The target is an EthD domain-containing protein.

Target sequence: MTEQNAPAIVYVSYQGTPQTRFDRDYYVAHHLPLVVRSWQRHGLESASAFFPAVEASGTIAICEIRFRDTAAMEAAFAAPETPAVMADVARFTDVQPDLARAVAL

Starting minibinder sequence: MSLMEEMFSLFLRSLEQMMAEDPEEALRILRELLYGGDSAGSSRPARLFSPEQRPVLRRMERSAEEAVRERRRRQ

Here is the predicted structure of the unmutated complex.
Amino acid sequence: MTEQNAPAIVYVSYQGTPQTRFDRDYYVAHHLPLVVRSWQRHGLESASAFFPAVEASGTIAICEIRFRDTAAMEAAFAAPETPAVMADVARFTDVQPDLARAVAL
Amino acid sequence: MSLMEEMFSLFLRSLEQMMAEDPEEALRILRELLYGGDSAGSSRPARLFSPEQRPVLRRMERSAEEAVRERRRRQ
Repeated sequence: MTEQNAPAIVYVSYQGTPQTRFDRDYYVAHHLPLVVRSWQRHGLESASAFFPAVEASGTIAICEIRFRDTAAMEAAFAAPETPAVMADVARFTDVQPDLARAVAL
Repeated sequence: MSLMEEMFSLFLRSLEQMMAEDPEEALRILRELLYGGDSAGSSRPARLFSPEQRPVLRRMERSAEEAVRERRRRQ
């Protein structure tokens, strides 16, 4: 067993304004559960959503997604469930998400 | 290569896999990704993918259409 297995952490962020369509109730009640059940078998460990405390232009939503490791993240993105996850974005927003990797220390 | 480029490559493999298993569902999803909102009575622009990525998805849409036609010929 190696100790250098680091989780793969992806931040999914959405940029917009207070007028940007972003259905928070759908995101939390439907989209995130879809993400979890779609990727759970592919090594997803958690998906956590955060919304700004004050509405302003900039980041209007962000999700932290953790996978067991990079191989798990890649398997999830390539999985047959993933097209449905991506298509579901249109149900809660018109904004293209930004993705970023983080490295755990 | 950016995370978005890596994700797009992996996503294309996921679409290929879906087309092999259920081409009618793949076609429905591709149209939602490309044209989004028109089919559900919502006028939302499809902005999930870059102008460079969209032609790739349109080619996959045509492949999915052919797969659906072939499946229907075999009943």

All structures and outcomes here are computed, with each effect judged by how a model scores the predicted interface and nothing measured in a lab.

## Candidate 1

Q: The starting binder is the first reference. What do L10->M and S14->D in helix 1, with S50->L in a loop, do to it?

A: Predicted binding becomes far weaker, and the reference stays. Binder L10 originally rests against target E74, F77 and A78, and S14 against A78, A79 and P83, while S50 only grazes target Q96. The candidate cannot be placed reliably, so its contacts are unknown. Aspartate may suit that nonpolar patch poorly, but no replacement is tested alone.

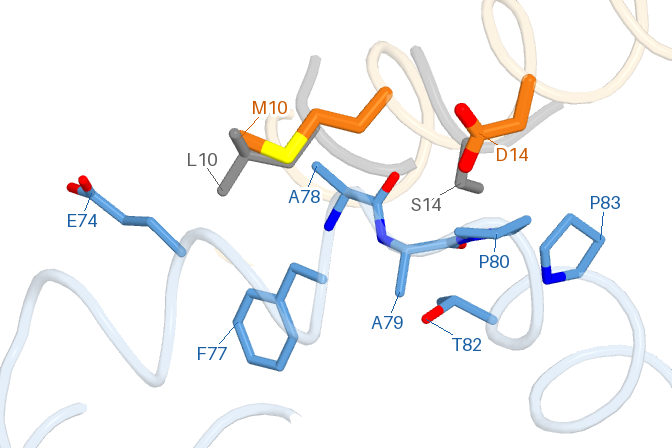
Binder S14->D and L10->M, with old side chains gray, new ones orange, and target residues including F77, A78 and P83 blue. Here and below, any dashes link polar atoms that lie close in one sampled model; a bond that most other predictions lack is treated as absent in the text.

## Candidate 2

Q: How do L10->H and R13->L in helix 1 fare alongside the loop replacement R47->P?

A: They score far below the reference and are dropped. Again the model finds no dependable arrangement. Binder R13 and R47 are marginal to the interface, so losing leucine against target F77 and A78 is a plausible, unproven cause.

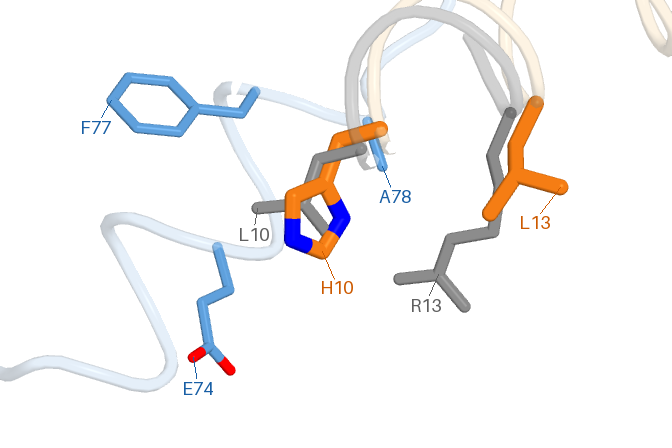
Binder L10->H and R13->L beside target E74, F77 and A78.

## Candidate 3

Q: What follows from S9->D in helix 1?

A: The rank is about the same, and the reference stays. Neither side chain keeps contact with the target, which probably explains the tolerance for a new charge, despite small contact shifts elsewhere.

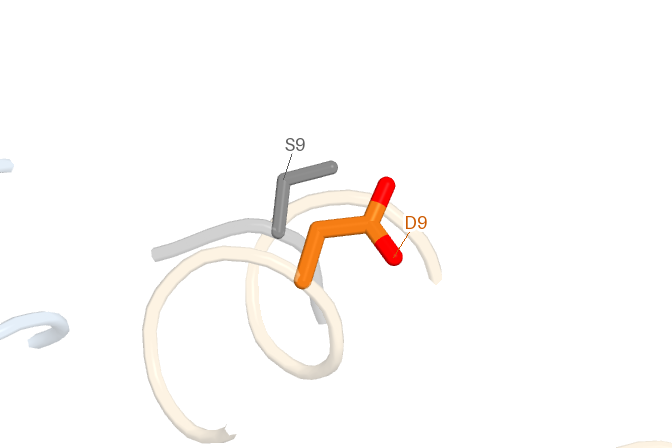
Binder S9->D, with no target residue near enough to draw.

## Candidate 4

Q: How does G37->P, in the loop after helix 2, compare?

A: It ranks higher and becomes the reference. Glycine makes no lasting contact, whereas proline lies against target A90 and R91. Its ring adds nonpolar surface and restricts the backbone, and either effect could help.

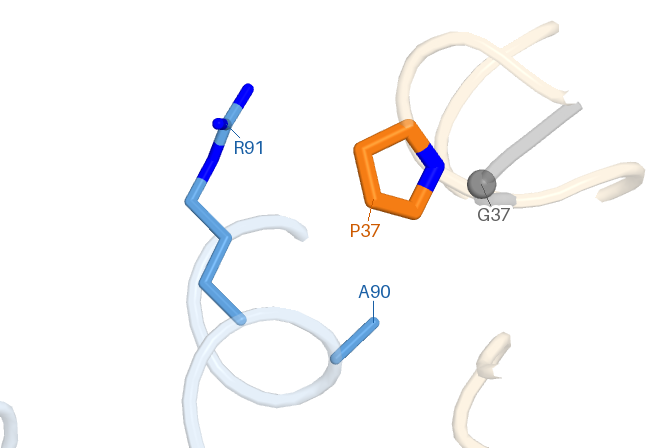
Binder G37->P near target A90 and R91, with the old binder overlaid on the new pose.

## Candidate 5

Q: What happens with S14->A in helix 1, L48->V in a loop and S63->E in helix 3?

A: Computed binding goes up, and all three are carried forward. Binder A14 keeps target A78 and P83 but leaves A79. V48 still meets target V89, though the backbone hydrogen bond to Q96 is absent in this model. Position 63 stays off the interface, while binder L3 gains target V10 and M73. Alanine favors helices and may suit its nonpolar neighbors, but its share is unknown.

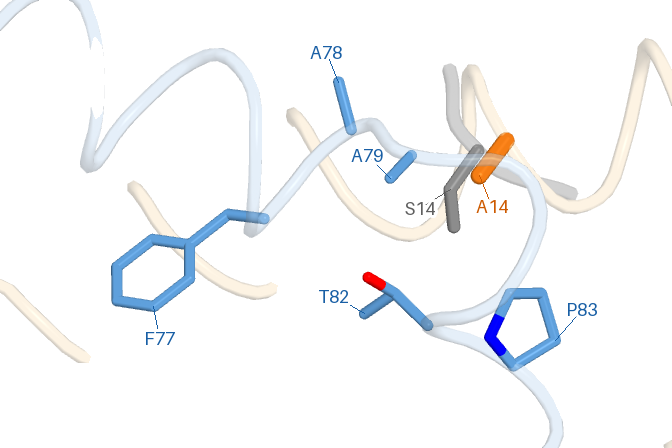
Binder S14->A among target residues including A78, A79 and P83.

## Candidate 6

Q: Where does the binder rank with M4->F in helix 1 and the loop replacements A46->V and E52->A?

A: It ranks lower, so none is kept. Binder M4 touches target L99, whereas F4 lies against M86, Q96 and P97 instead. Binder L3 also loses target M73. Position 46 skims target A90 either way, and position 52 has no regular partner. These contacts do not settle which replacement is responsible.

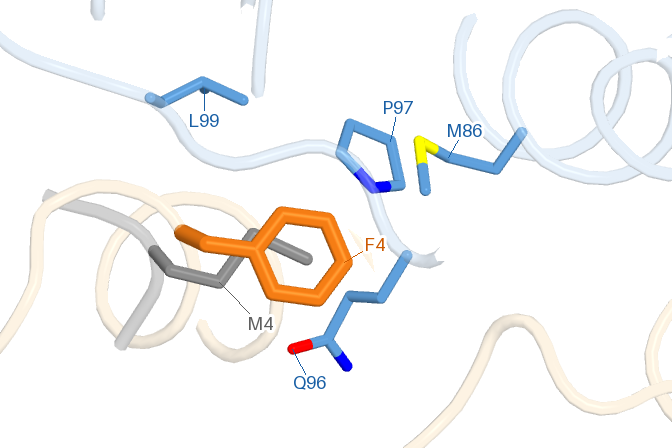
Binder M4->F with target M86, Q96, P97 and L99.

## Candidate 7

Q: What is the effect of E32->V in helix 2?

A: The candidate is superior by the score and becomes the reference. Binder E32 forms a salt bridge with target R91, which valine exchanges for contact with A87. An exposed charge pair competes with water, so nonpolar packing may serve at least as well here.

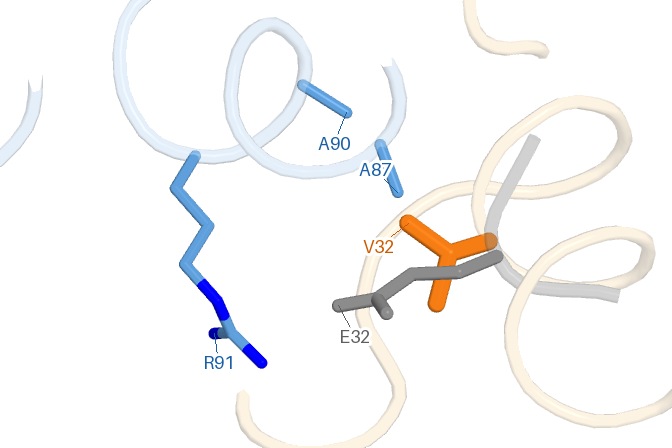
Binder E32->V facing target A87, A90 and R91.

## Candidate 8

Q: How do M4->F and F11->A in helix 1 fare with L33->M in helix 2?

A: Predicted binding is stronger, and all three enter the reference. Binder F4 now retains target L99 while reaching M86, Q96 and P97. A11 keeps target P83 but gives up M86, and M33 trades target M86 for P83 while staying on A87. Binder F8 gains target M86, M7 gains T82, and V48 gains A90.

Since M4->F also appears in the lower-ranked candidate 6, its surroundings seem to matter. Removing the ring at position 11 may make room around target M86, though nothing isolates that effect.

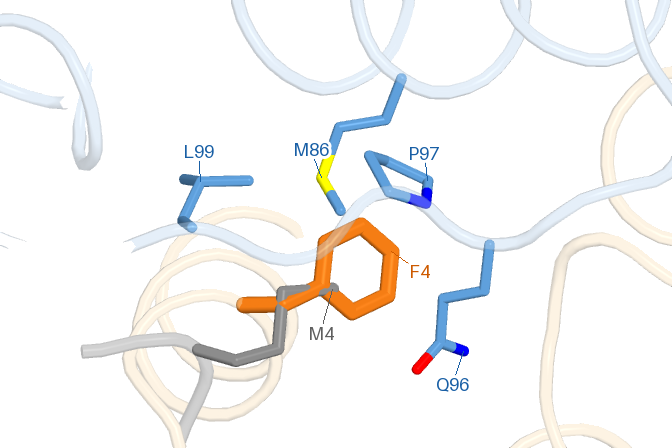
Binder M4->F beside target M86, Q96, P97 and L99.

## Candidate 9

Q: What comes of S9->D and Q17->K in helix 1, plus V32->E in helix 2?

A: Computed binding is essentially level, and the reference stays. Binder positions 9 and 17 have no consistent target partner before or after. E32 keeps target A87 and restores the salt bridge to R91, but also approaches the negative D88. Attraction and repulsion may roughly cancel.

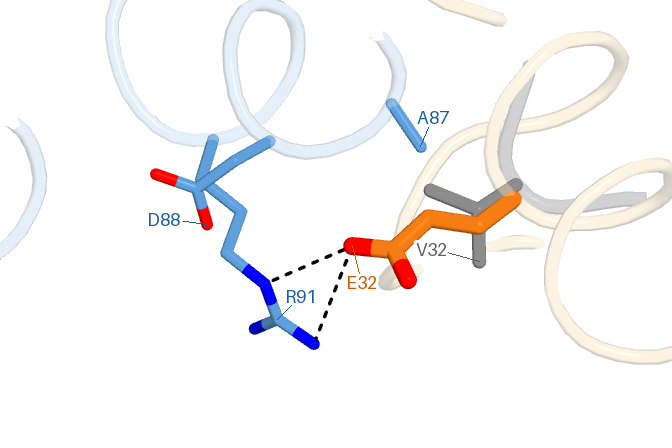
Binder V32->E near target A87, D88 and R91.

## Candidate 10

Q: How does the binder respond to F4->V in helix 1?

A: It scores far below the reference, so F4 remains. Valine touches only target L99, giving up M86, Q96 and P97, and binder E6 now sits near the like-charged target E74. This lone replacement suggests that the reference depends on the reach of the aromatic ring.

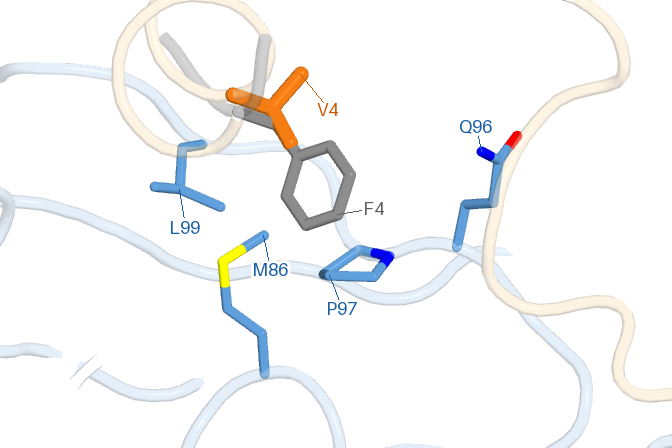
Binder F4->V with target M86, Q96, P97 and L99.

## Candidate 11

Q: What do L3->I in helix 1, I29->Y in helix 2 and R47->Y in a loop produce?

A: Computed binding goes down sharply, and the set is discarded. Binder I3 keeps target F77, L99 and R101 and adds A100. Position 29 moves from target P83 to A84 and A87, and Y47 only brushes target D94, where arginine rests. Binder A11 also loses target P83, and E6 nears target E74. Disturbed packing around P83 could contribute, but the causes cannot be separated.

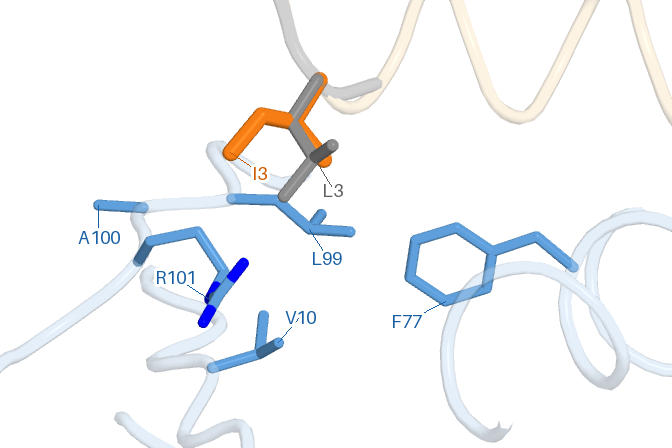
Binder L3->I among target V10, F77, L99, A100 and R101.

## Candidate 12

Q: How does L3->F in helix 1 compare?

A: It is inferior by the score, so L3 stays. Phenylalanine keeps target F77, L99 and R101 and adds V10, M73 and A100, but binder M7 loses target T82 and L99. The bulkier ring may gain its contacts at the expense of its neighbor one helical turn away.

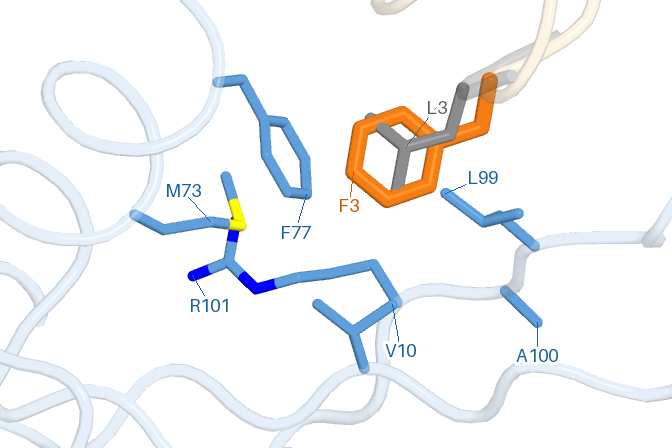
Binder L3->F with target V10, M73, F77, L99, A100 and R101.

## Candidate 13

Q: What does the loop replacement A46->V do alone?

A: The score hardly moves, and the reference stays. Alanine has no stable contact, and valine scarcely reaches target A90. Binder R47 loses target D94, and Q53 its hydrogen bond to target Q96, suggesting that neither contact is essential.

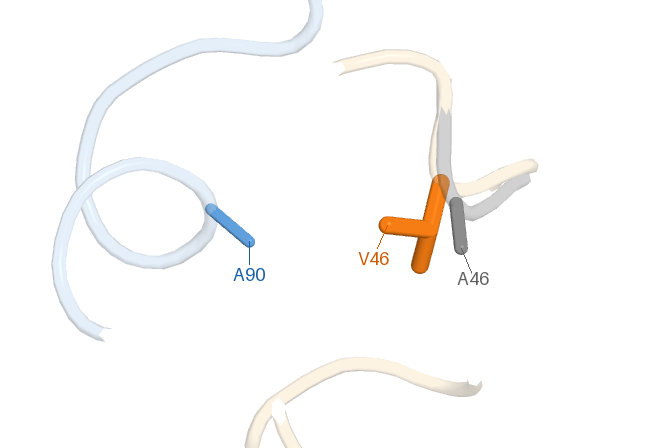
Binder A46->V beside target A90.

## Candidate 14

Q: What happens when V32->E in helix 2 is made by itself?

A: It ranks about even with the reference, which keeps V32. As in candidate 9, glutamate touches target A87 and pairs with R91 near D88, while binder I29 gains target A84. Valine's advantage in candidate 7 therefore seems to depend on the rest of the binder, which has since changed.

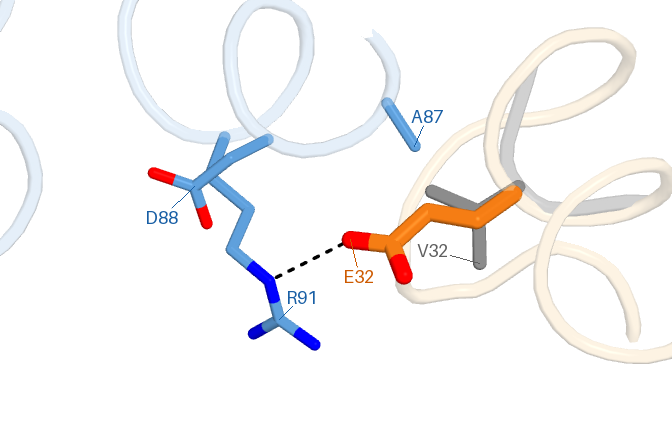
Binder V32->E facing target A87, D88 and R91.

## Candidate 15

Q: How do M7->I in helix 1, I29->S in helix 2 and R44->Q in a loop fare?

A: Predicted binding is weaker, and the reference stays. Binder I7 retains target F77 and M86 but loses W39, T82 and L99. S29 leaves target P83 and merely skims A87. Q44 gives up the salt bridge to target D94, though it also removes a like charge near R21. Any of the lost contacts could explain the decline.

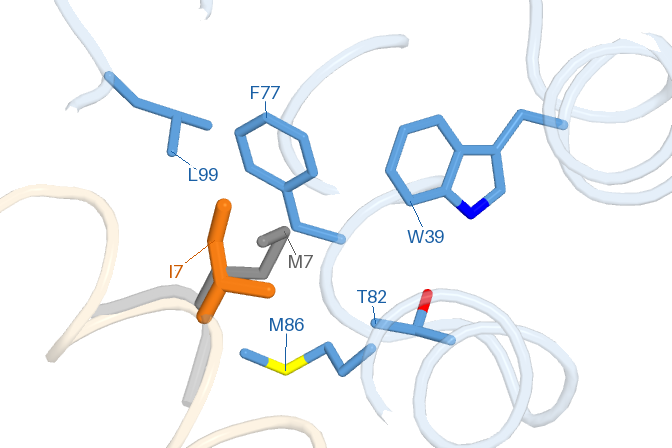
Binder M7->I among target W39, F77, T82, M86 and L99.

## Candidate 16

Q: What is the effect of P55->R in helix 3?

A: The candidate scores about the same and is not adopted. Neither residue engages the target consistently, which probably explains why such different chemistry matters so little.

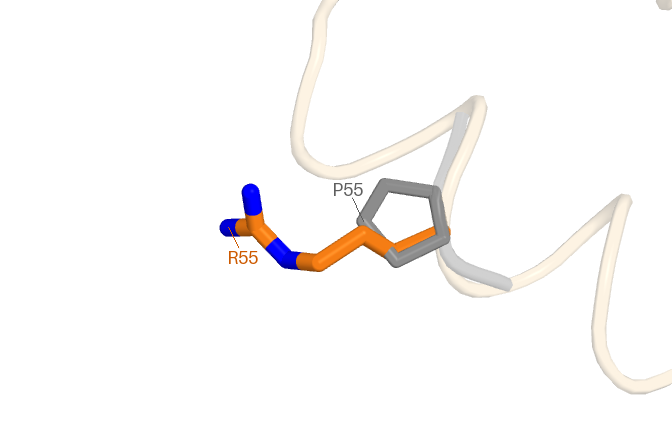
Binder P55->R, with no target residue close enough to show.

## The resulting design

Candidate 8 is the best overall and ranks far higher than the start. It carries M4->F, F11->A, S14->A, E32->V, L33->M, G37->P, L48->V and S63->E, and its interface is predicted with confidence.

Final sequence: MSLFEEMFSLALRALEQMMAEDPEEALRILRVMLYGPDSAGSSRPARVFSPEQRPVLRRMEREAEEAVRERRRRQ

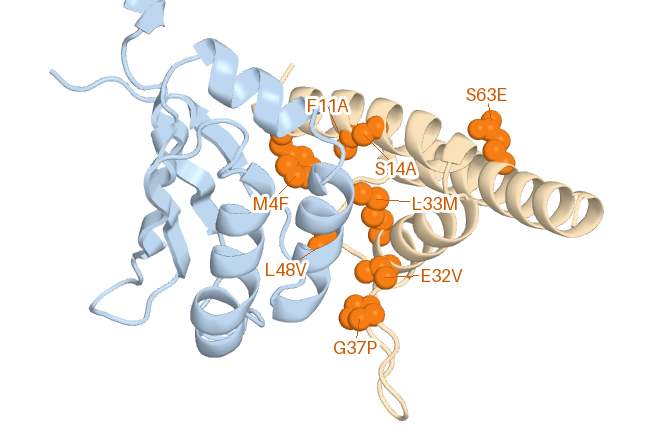
The whole final complex, with the target pale blue, the binder pale orange and side chains that differ from the start as orange spheres.

The predictions favor a largely nonpolar helix 1 face against target F77, P83, M86 and L99. That means leucine at binder position 3, an aromatic ring at 4, flexible methionine at 7, leucine at 10 and small residues at 11 and 14. Of these, only positions 3 and 4 are tested singly.

Beyond that helix, they favor proline at binder position 37 against target A90 and R91. The best design also sets nonpolar I29 and M33 against target P83, V48 against target V89 and A90, and positive R44 against target D94. Position 32 accepts valine or glutamate in this setting, and the replacements tried at 9, 46 and 55 make little difference alone.

The predictions argue against shrinking binder F4 to valine or enlarging L3 to phenylalanine. Less certainly, they discourage replacing L10, M7 or I29, or putting a negative charge at 14. They favor side chains that fit together on the target, since extra contacts at one position can cost those of a neighbor.